Our target was the protein with UniProt accession Q10081: MSNLEFVYKYFNSLDVKELYDIYLLRTNVFVVEQKCAYPEVDEIDLKCGHLMLRNANGKLVAYARLIPEQQQTVRIGRVVVDPDERKNGYGRKLMLQALETSKQEFSSSKTFVLSSQEYAQPLYRSVGFKKCSDAYLEDGIPHVEMRLEL

We started from this antibody Fv: VH: QVQLVQSGAEVKKPGSSVKVSCKASGYTFTDYYMHWVRQAPGQGLEWIGWIDPSDSYTAYNQKFKGRATITADKSTSTAYMELSSLRSEDTAVYYCARGYEDTAMVPFDYWGQGTLVTVSS VL: QIQLTQSPSSLSASVGDRVTITCSASQSISYMYWYQQKPGKAPKAWIYAASSLQSGVPSRFSGSGSGTDYTLTISSLQPEDFATYYCQQYSSYPLTFGGGTKVEIK

Folding the sequences together gives this model.
Amino acid sequence: MSNLEFVYKYFNSLDVKELYDIYLLRTNVFVVEQKCAYPEVDEIDLKCGHLMLRNANGKLVAYARLIPEQQQTVRIGRVVVDPDERKNGYGRKLMLQALETSKQEFSSSKTFVLSSQEYAQPLYRSVGFKKCSDAYLEDGIPHVEMRLEL
Amino acid sequence: QVQLVQSGAEVKKPGSSVKVSCKASGYTFTDYYMHWVRQAPGQGLEWIGWIDPSDSYTAYNQKFKGRATITADKSTSTAYMELSSLRSEDTAVYYCARGYEDTAMVPFDYWGQGTLVTVSS
Amino acid sequence: QIQLTQSPSSLSASVGDRVTITCSASQSISYMYWYQQKPGKAPKAWIYAASSLQSGVPSRFSGSGSGTDYTLTISSLQPEDFATYYCQQYSSYPLTFGGGTKVEIK
Repeated sequence: MSNLEFVYKYFNSLDVKELYDIYLLRTNVFVVEQKCAYPEVDEIDLKCGHLMLRNANGKLVAYARLIPEQQQTVRIGRVVVDPDERKNGYGRKLMLQALETSKQEFSSSKTFVLSSQEYAQPLYRSVGFKKCSDAYLEDGIPHVEMRLEL
Repeated sequence: QVQLVQSGAEVKKPGSSVKVSCKASGYTFTDYYMHWVRQAPGQGLEWIGWIDPSDSYTAYNQKFKGRATITADKSTSTAYMELSSLRSEDTAVYYCARGYEDTAMVPFDYWGQGTLVTVSS
Repeated sequence: QIQLTQSPSSLSASVGDRVTITCSASQSISYMYWYQQKPGKAPKAWIYAASSLQSGVPSRFSGSGSGTDYTLTISSLQPEDFATYYCQQYSSYPLTFGGGTKVEIK
């Protein structure tokens, strides 16, 4: 049984190695693998929580950011699993933890939202999100809004 | 040992309907999507749609919307695809295929054996 | 909707040959999938996420590519590799497949 550790920190509490690991994972998947030629690092990173999943060797295997919004809402974004760690259920585990961490850290939260690429909907549906929009373009790639209400 | 076992071949007349079944075993039926894909004789593969068996939510290829109906019965772990107003060009082998719910993105990892539907006058 | 164009539509090759199959998408996609199908059988998942081999797929198979252009390569063709290979995209609905590439014995 592998030992997994979730770590949650606001931006200002990240150390430089944590920030390096987060951006390495995000850029390797979103920029290099997916070829999304848009700014991956943005100003939202400075104002949100960062949820990390590390394995027993300390490797960052999954990541998401938690963005508080108006009307008791938390947006979950930049959901990513290390390509070499796929098929281990880490995407689902990360999402379940993102919901629990959001409830703890943003105690009035009642609504969770995310913008999903169309292929990723099955993951988010597996933890209770439902599609709530038609497809739209985000950085030239089709997305749908998904929502979970408490 | 994941298995998807489909109903037998059918011969149908134009204008009628067909309902193909797909019984799943070896996994938790409600944890995965079920897709339907068809293959006309000598031709490539064409996606029809999927169902989430946990709540019966569906998505369809617009080409089949209005004629295709995908359903699931959780108590028997069985998915169904019904195609109405059949035409000769609907003659094909119809497959069910399990879709993955992880970011691993292997959408069709297990397939049923196929059901030949022949539409002839 | 995203059109996938496979090339060639068929090819003849001898055991031991290196075989390359291409799949071009009408617009950029996130991931390409490959299936192997033998006559009278359902397709089998073969390569996922452009380059990852499904369990049980021999290491002589490889996948590569990004954006609009993807390839499946067989480094040394074996008798059991004669089949039709399909590419597939899952980036945008409707999900679409390439027209297939039939690999035949010379």

Every structure and binding effect I describe was computed with a model, and none was measured.

Given H:W50A in CDR-H2 and H:A104F in CDR-H3, the binder was predicted to bind no differently from the starting design, our first incumbent. (H: and L: mark the heavy and light chains, each numbered sequentially; target residues have no prefix.) One loop lost an aromatic side chain and another gained one, but neither antibody could be placed reliably on the target, so the start stayed.

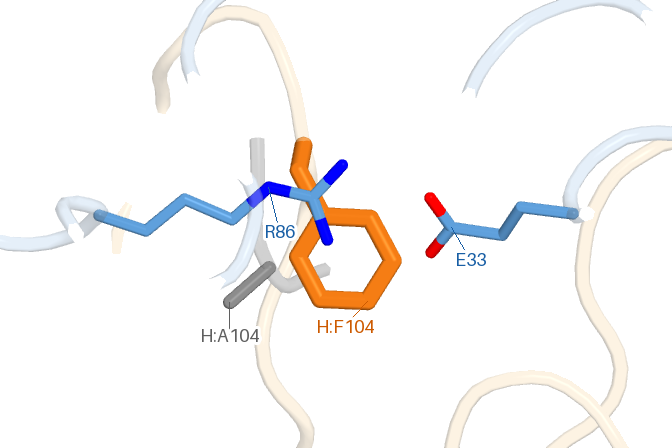
H:A104F near target E33 and R86, with the old binder overlaid on the new pose, the old side chain gray, the new one orange and the target's residues blue. In every panel, a dashed line is a polar contact in that particular model; only those that persist from model to model count as bonds in the text.

Under H:W50A, L:S28G and L:S30G, the modelled interface became neither stronger nor weaker. The glycines removed hydroxyls from CDR-L1 and probably loosened its backbone. No convincing binding mode emerged, and nothing was carried forward.

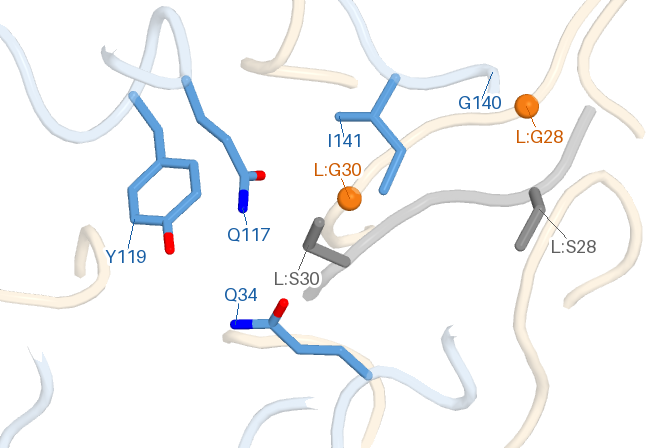
L:S28G and L:S30G with target Q34, Q117, Y119, G140 and I141.

H:W50A, H:T103V and H:M105Y: predicted binding held steady at the incumbent's poor level. In CDR-H3, valine replaced threonine's hydroxyl with a methyl, and tyrosine put a ring in place of flexible methionine. The placement remained uncertain, and the start stayed.

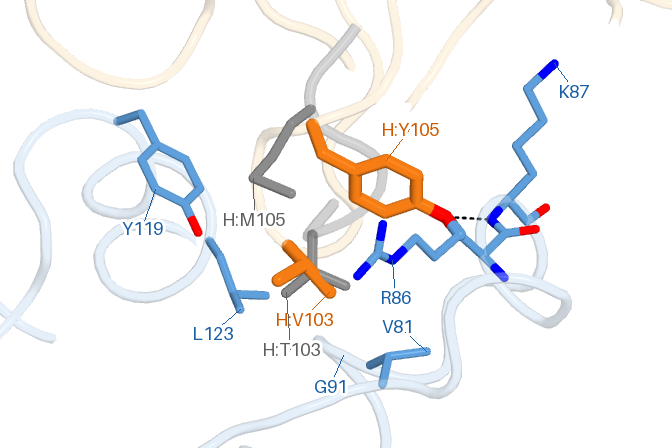
H:T103V and H:M105Y among target V81, R86, K87, G91, Y119 and L123.

With H:D102Y and L:Y48Q, the binder was expected to bind just as poorly as the incumbent. CDR-H3 traded a negative charge for a ring, while the light framework traded a ring for an amide. There were no trustworthy contacts to interpret, and both mutations were dropped.

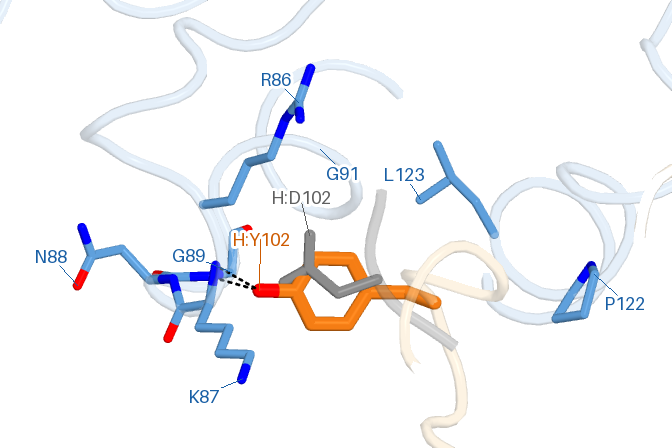
H:D102Y beside target R86 to G89, G91, P122 and L123.

Under H:W50A, L:A49G and L:Q54E, the computed interface neither strengthened nor weakened. Removing a methyl and adding an acid in CDR-L2 still left the antibody without a clear seat on the target. The start remained the incumbent.

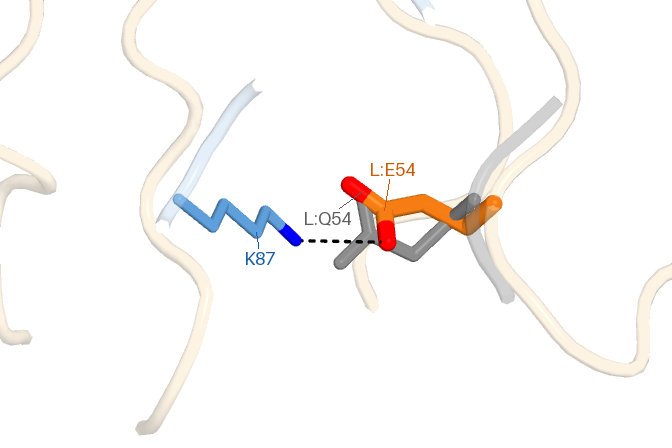
L:Q54E near target K87, with the old binder overlaid on the new pose.

H:Y33W and H:W50A: predicted binding improved over the incumbent. Now we had a pose we could read. H:W33, in CDR-H1, lay against Q121, P122 and R125 on a target helix, while H:A50 made no consistent contact with the target.

Tryptophan's broad ring plausibly covered the proline and the long arginine side chain better than tyrosine could. H:W50A had not helped in its earlier combinations, but it may have made room here. Since H:Y33W was never tried alone, the credit belonged to the pair, and both were carried forward.

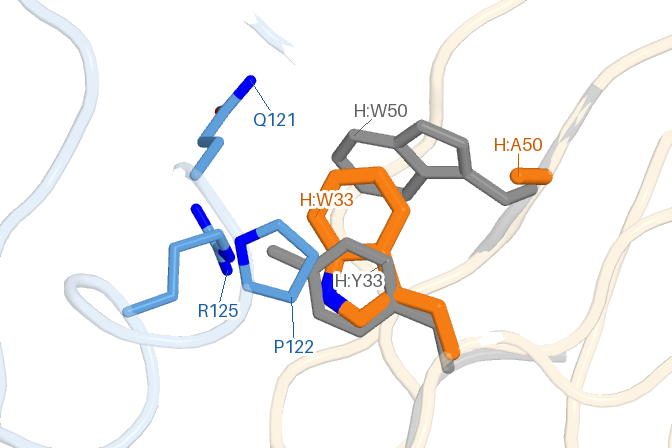
H:Y33W and H:W50A with target Q121, P122 and R125.

Given H:T103F, the binder was predicted to bind far better than the incumbent. At this CDR-H3 position, threonine had offered a backbone hydrogen bond to Y119. Phenylalanine nestled among V79, V80, V81, A120, L123 and Y124, and the backbone hydrogen bond now went to R86.

Notice how nonpolar those side chains around the ring were. I infer that they formed a hydrophobic pocket, which small, polar threonine could not fill. Elsewhere H:E101 lost its contact with P122, evidently an affordable loss. This single mutation accounted for the gain and joined the incumbent.

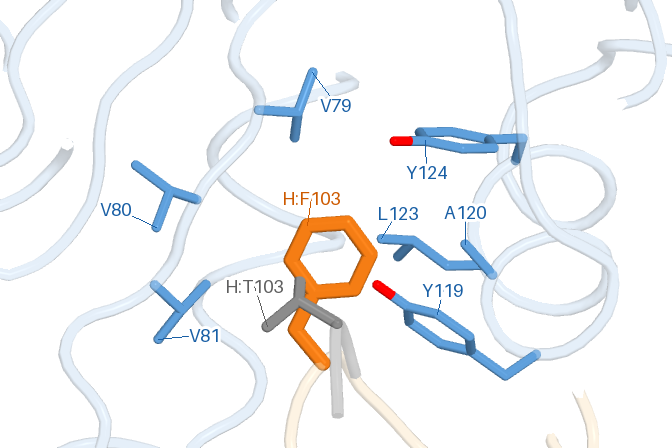
H:T103F amid target V79, V80, V81, Y119, A120, L123 and Y124.

Under H:W33Y, H:F103T and L:S30N, the modelled interface became far weaker. In the incumbent, H:W33 had covered the helix, H:F103 had filled the pocket, and L:S30 had touched Q34 and hydrogen-bonded to Q117. With all three changed, the pose was no longer dependable. The two reversions were the natural suspects, though this design could not separate them from the asparagine. The incumbent stayed.

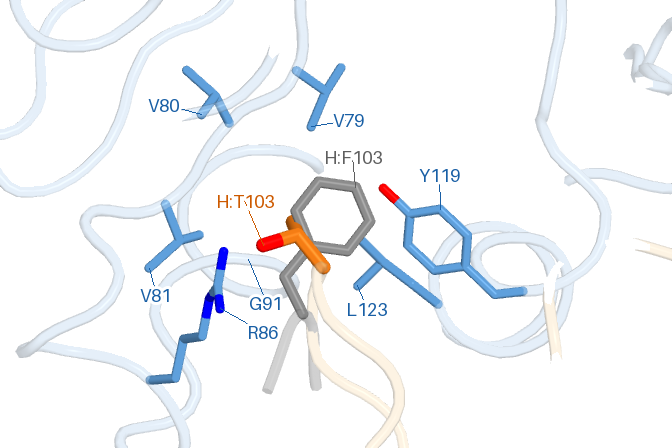
H:F103T with target V79, V80, V81, R86, G91, Y119 and L123.

H:W33Y and H:A104Y: predicted binding deteriorated sharply versus the incumbent. Although H:F103 was still present, the antibody lost its defined placement. Tyrosine may have covered Q121, P122 and R125 less well than tryptophan. Alternatively, H:A104, which had only grazed R86, may have occupied a gap too narrow for a ring. Either or both could have mattered, and neither mutation was kept.

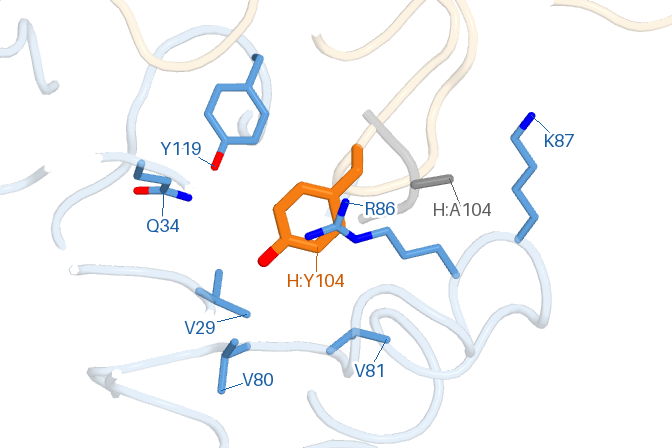
H:A104Y among target V29, Q34, V80, V81, R86, K87 and Y119.

With H:W33Y, H:D52Y and H:F103T, the binder was expected to bind far worse. H:D52, in CDR-H2, had formed a salt bridge with R125, which neutral tyrosine could not reproduce. But the tryptophan on the helix and the phenylalanine in the pocket went too, so the cost of losing that bridge remained unknown. No credible pose survived, and the incumbent stood.

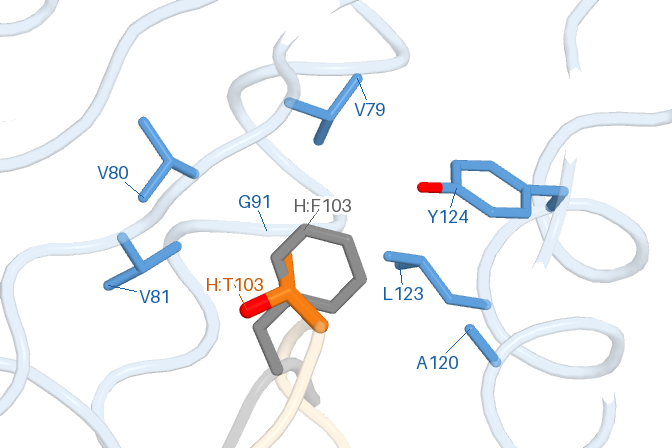
H:F103T with target V79, V80, V81, G91, A120, L123 and Y124.

Under H:W33Y, H:E101W and H:F103T, the computed interface became much weaker. H:E101 had merely brushed K87, so there was little contact to lose there. Yet a tryptophan in its place did not make up for the two reversions, and the placement became unreliable. Aromatic bulk apparently had to sit in particular places. We kept the incumbent.

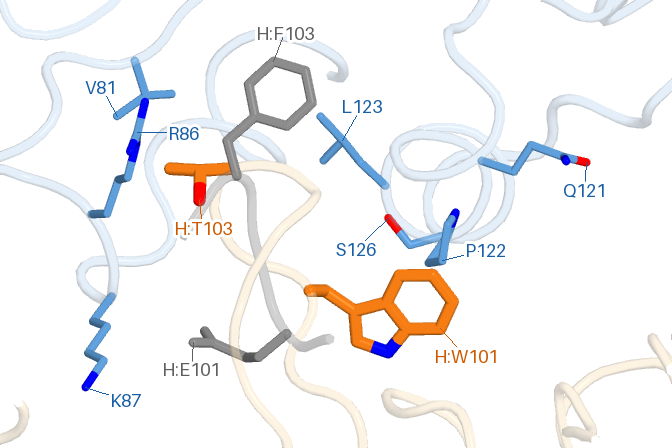
H:F103T and H:E101W with target V81, R86, K87, Q121 to L123 and S126.

H:G99E, H:E101Y and L:S52E: predicted binding improved over the incumbent. In CDR-H3, H:G99 had made no lasting contact, whereas H:E99 rested against P122. H:Y101 exchanged the glutamate's glancing touch on K87 for packing against R92, P122, L123 and S126, a helical surface that plausibly suited a flat ring with a polar tip. Nearby, H:Y100 gained a hydrogen bond to the backbone of K87, while H:F103 lost touch with A120.

In CDR-L2, L:S52 had not engaged the target, and L:E52 now sat close to the likewise negative E33. That looked unfavorable, so I suspect the heavy-chain mutations supplied the gain, although no design isolated them. All three were carried forward.

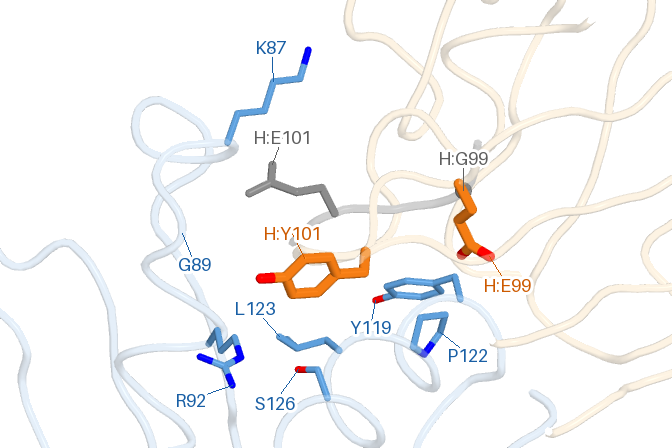
H:E101Y and H:G99E with target K87, G89, R92, Y119, P122, L123 and S126.

Given L:S30N alone, the binder was predicted to bind worse than the incumbent. The asparagine in CDR-L1 kept serine's contact with Q34 and hydrogen bond to Q117, and added a hydrogen bond to Q34 and packing against I141. H:D102 gained a hydrogen bond to the backbone of R92, H:F103 reached Y119, H:A104 reached K87, and the close approach of L:E52 to E33 disappeared.

So what was lost? L:S91, in CDR-L3, gave up its hydrogen bond to Q117 and its backbone-to-backbone bond with E118. Perhaps the larger amide displaced a pairing worth more than all those additions, but the contacts alone did not settle it. The serine stayed.

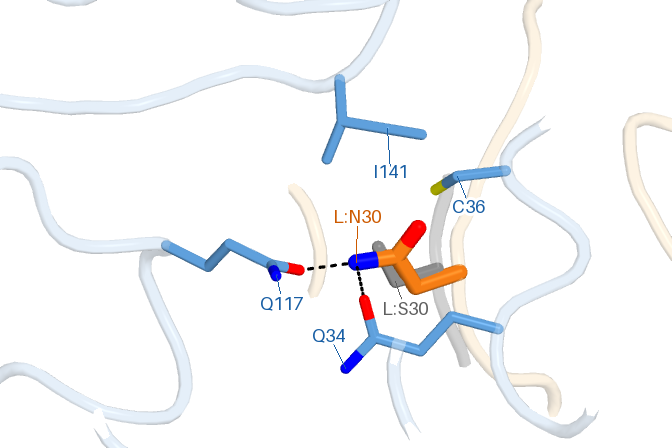
L:S30N with target Q34, C36, Q117 and I141.

Under H:D102E, H:A104Y and L:S91T, the modelled interface became far weaker. H:D102 had hydrogen-bonded to the backbone of G89 and G91, H:A104 had leaned on Y119, and L:S91 had bonded to Q117 and E118. Each mutation enlarged a side chain already close to the target, and the pose became uncertain. Crowding was a reasonable explanation, particularly as H:A104Y had featured in another steep decline, but no single mutation could be blamed. None was kept.

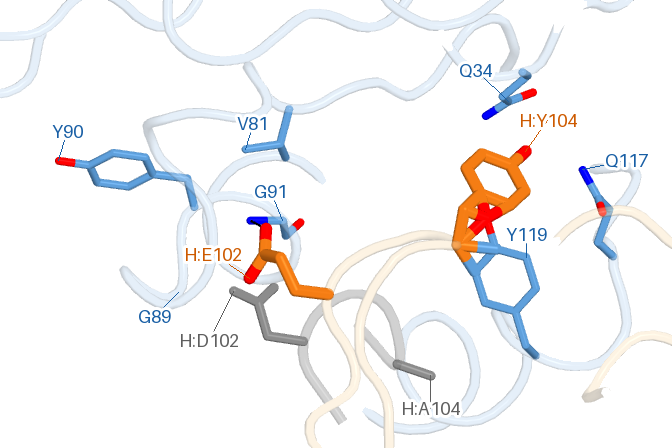
H:D102E and H:A104Y with target Q34, V81, G89 to G91, Q117 and Y119.

The best design overall thus carried H:Y33W, H:W50A, H:G99E, H:E101Y, H:T103F and L:S52E. It was predicted to bind far better than the start, with moderate confidence in its interface. This was its sequence: VH: QVQLVQSGAEVKKPGSSVKVSCKASGYTFTDYWMHWVRQAPGQGLEWIGAIDPSDSYTAYNQKFKGRATITADKSTSTAYMELSSLRSEDTAVYYCAREYYDFAMVPFDYWGQGTLVTVSS VL: QIQLTQSPSSLSASVGDRVTITCSASQSISYMYWYQQKPGKAPKAWIYAASELQSGVPSRFSGSGSGTDYTLTISSLQPEDFATYYCQQYSSYPLTFGGGTKVEIK

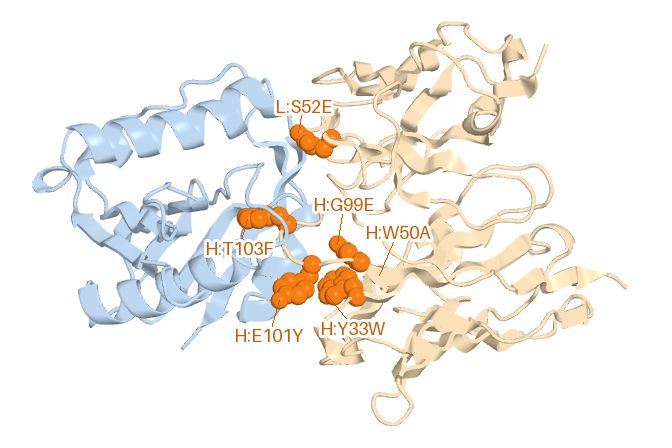
The whole final complex, with the target pale blue, the binder pale orange and the side chains that differ from the start as orange spheres.

What, then, did this target want? Most clearly, the predictions favored phenylalanine at H:103, in the hydrophobic pocket around V79, V81 and L123. They also favored aromatic cover for the helix around P122, from tryptophan at H:33, accompanied by alanine at H:50, and tyrosine at H:101, accompanied by glutamate at H:99, although these were only tested in groups.

Around that core, the favored design used aspartates at H:52 and H:55 to pair with R125, the latter also reaching K130, and another at H:102 to meet the backbone of G89 and G91. On the light chain, L:Y31 and L:Y90 lay against Y119, while small serines at L:30 and L:91 hydrogen-bonded to Q117.

The predictions argued against asparagine at L:30, against reverting H:W33 and H:F103 together and, less certainly, against extra bulk at H:102, H:104 and L:91. Nor did they reward new contacts for their own sake: a mutation could add several and still weaken the modelled interface.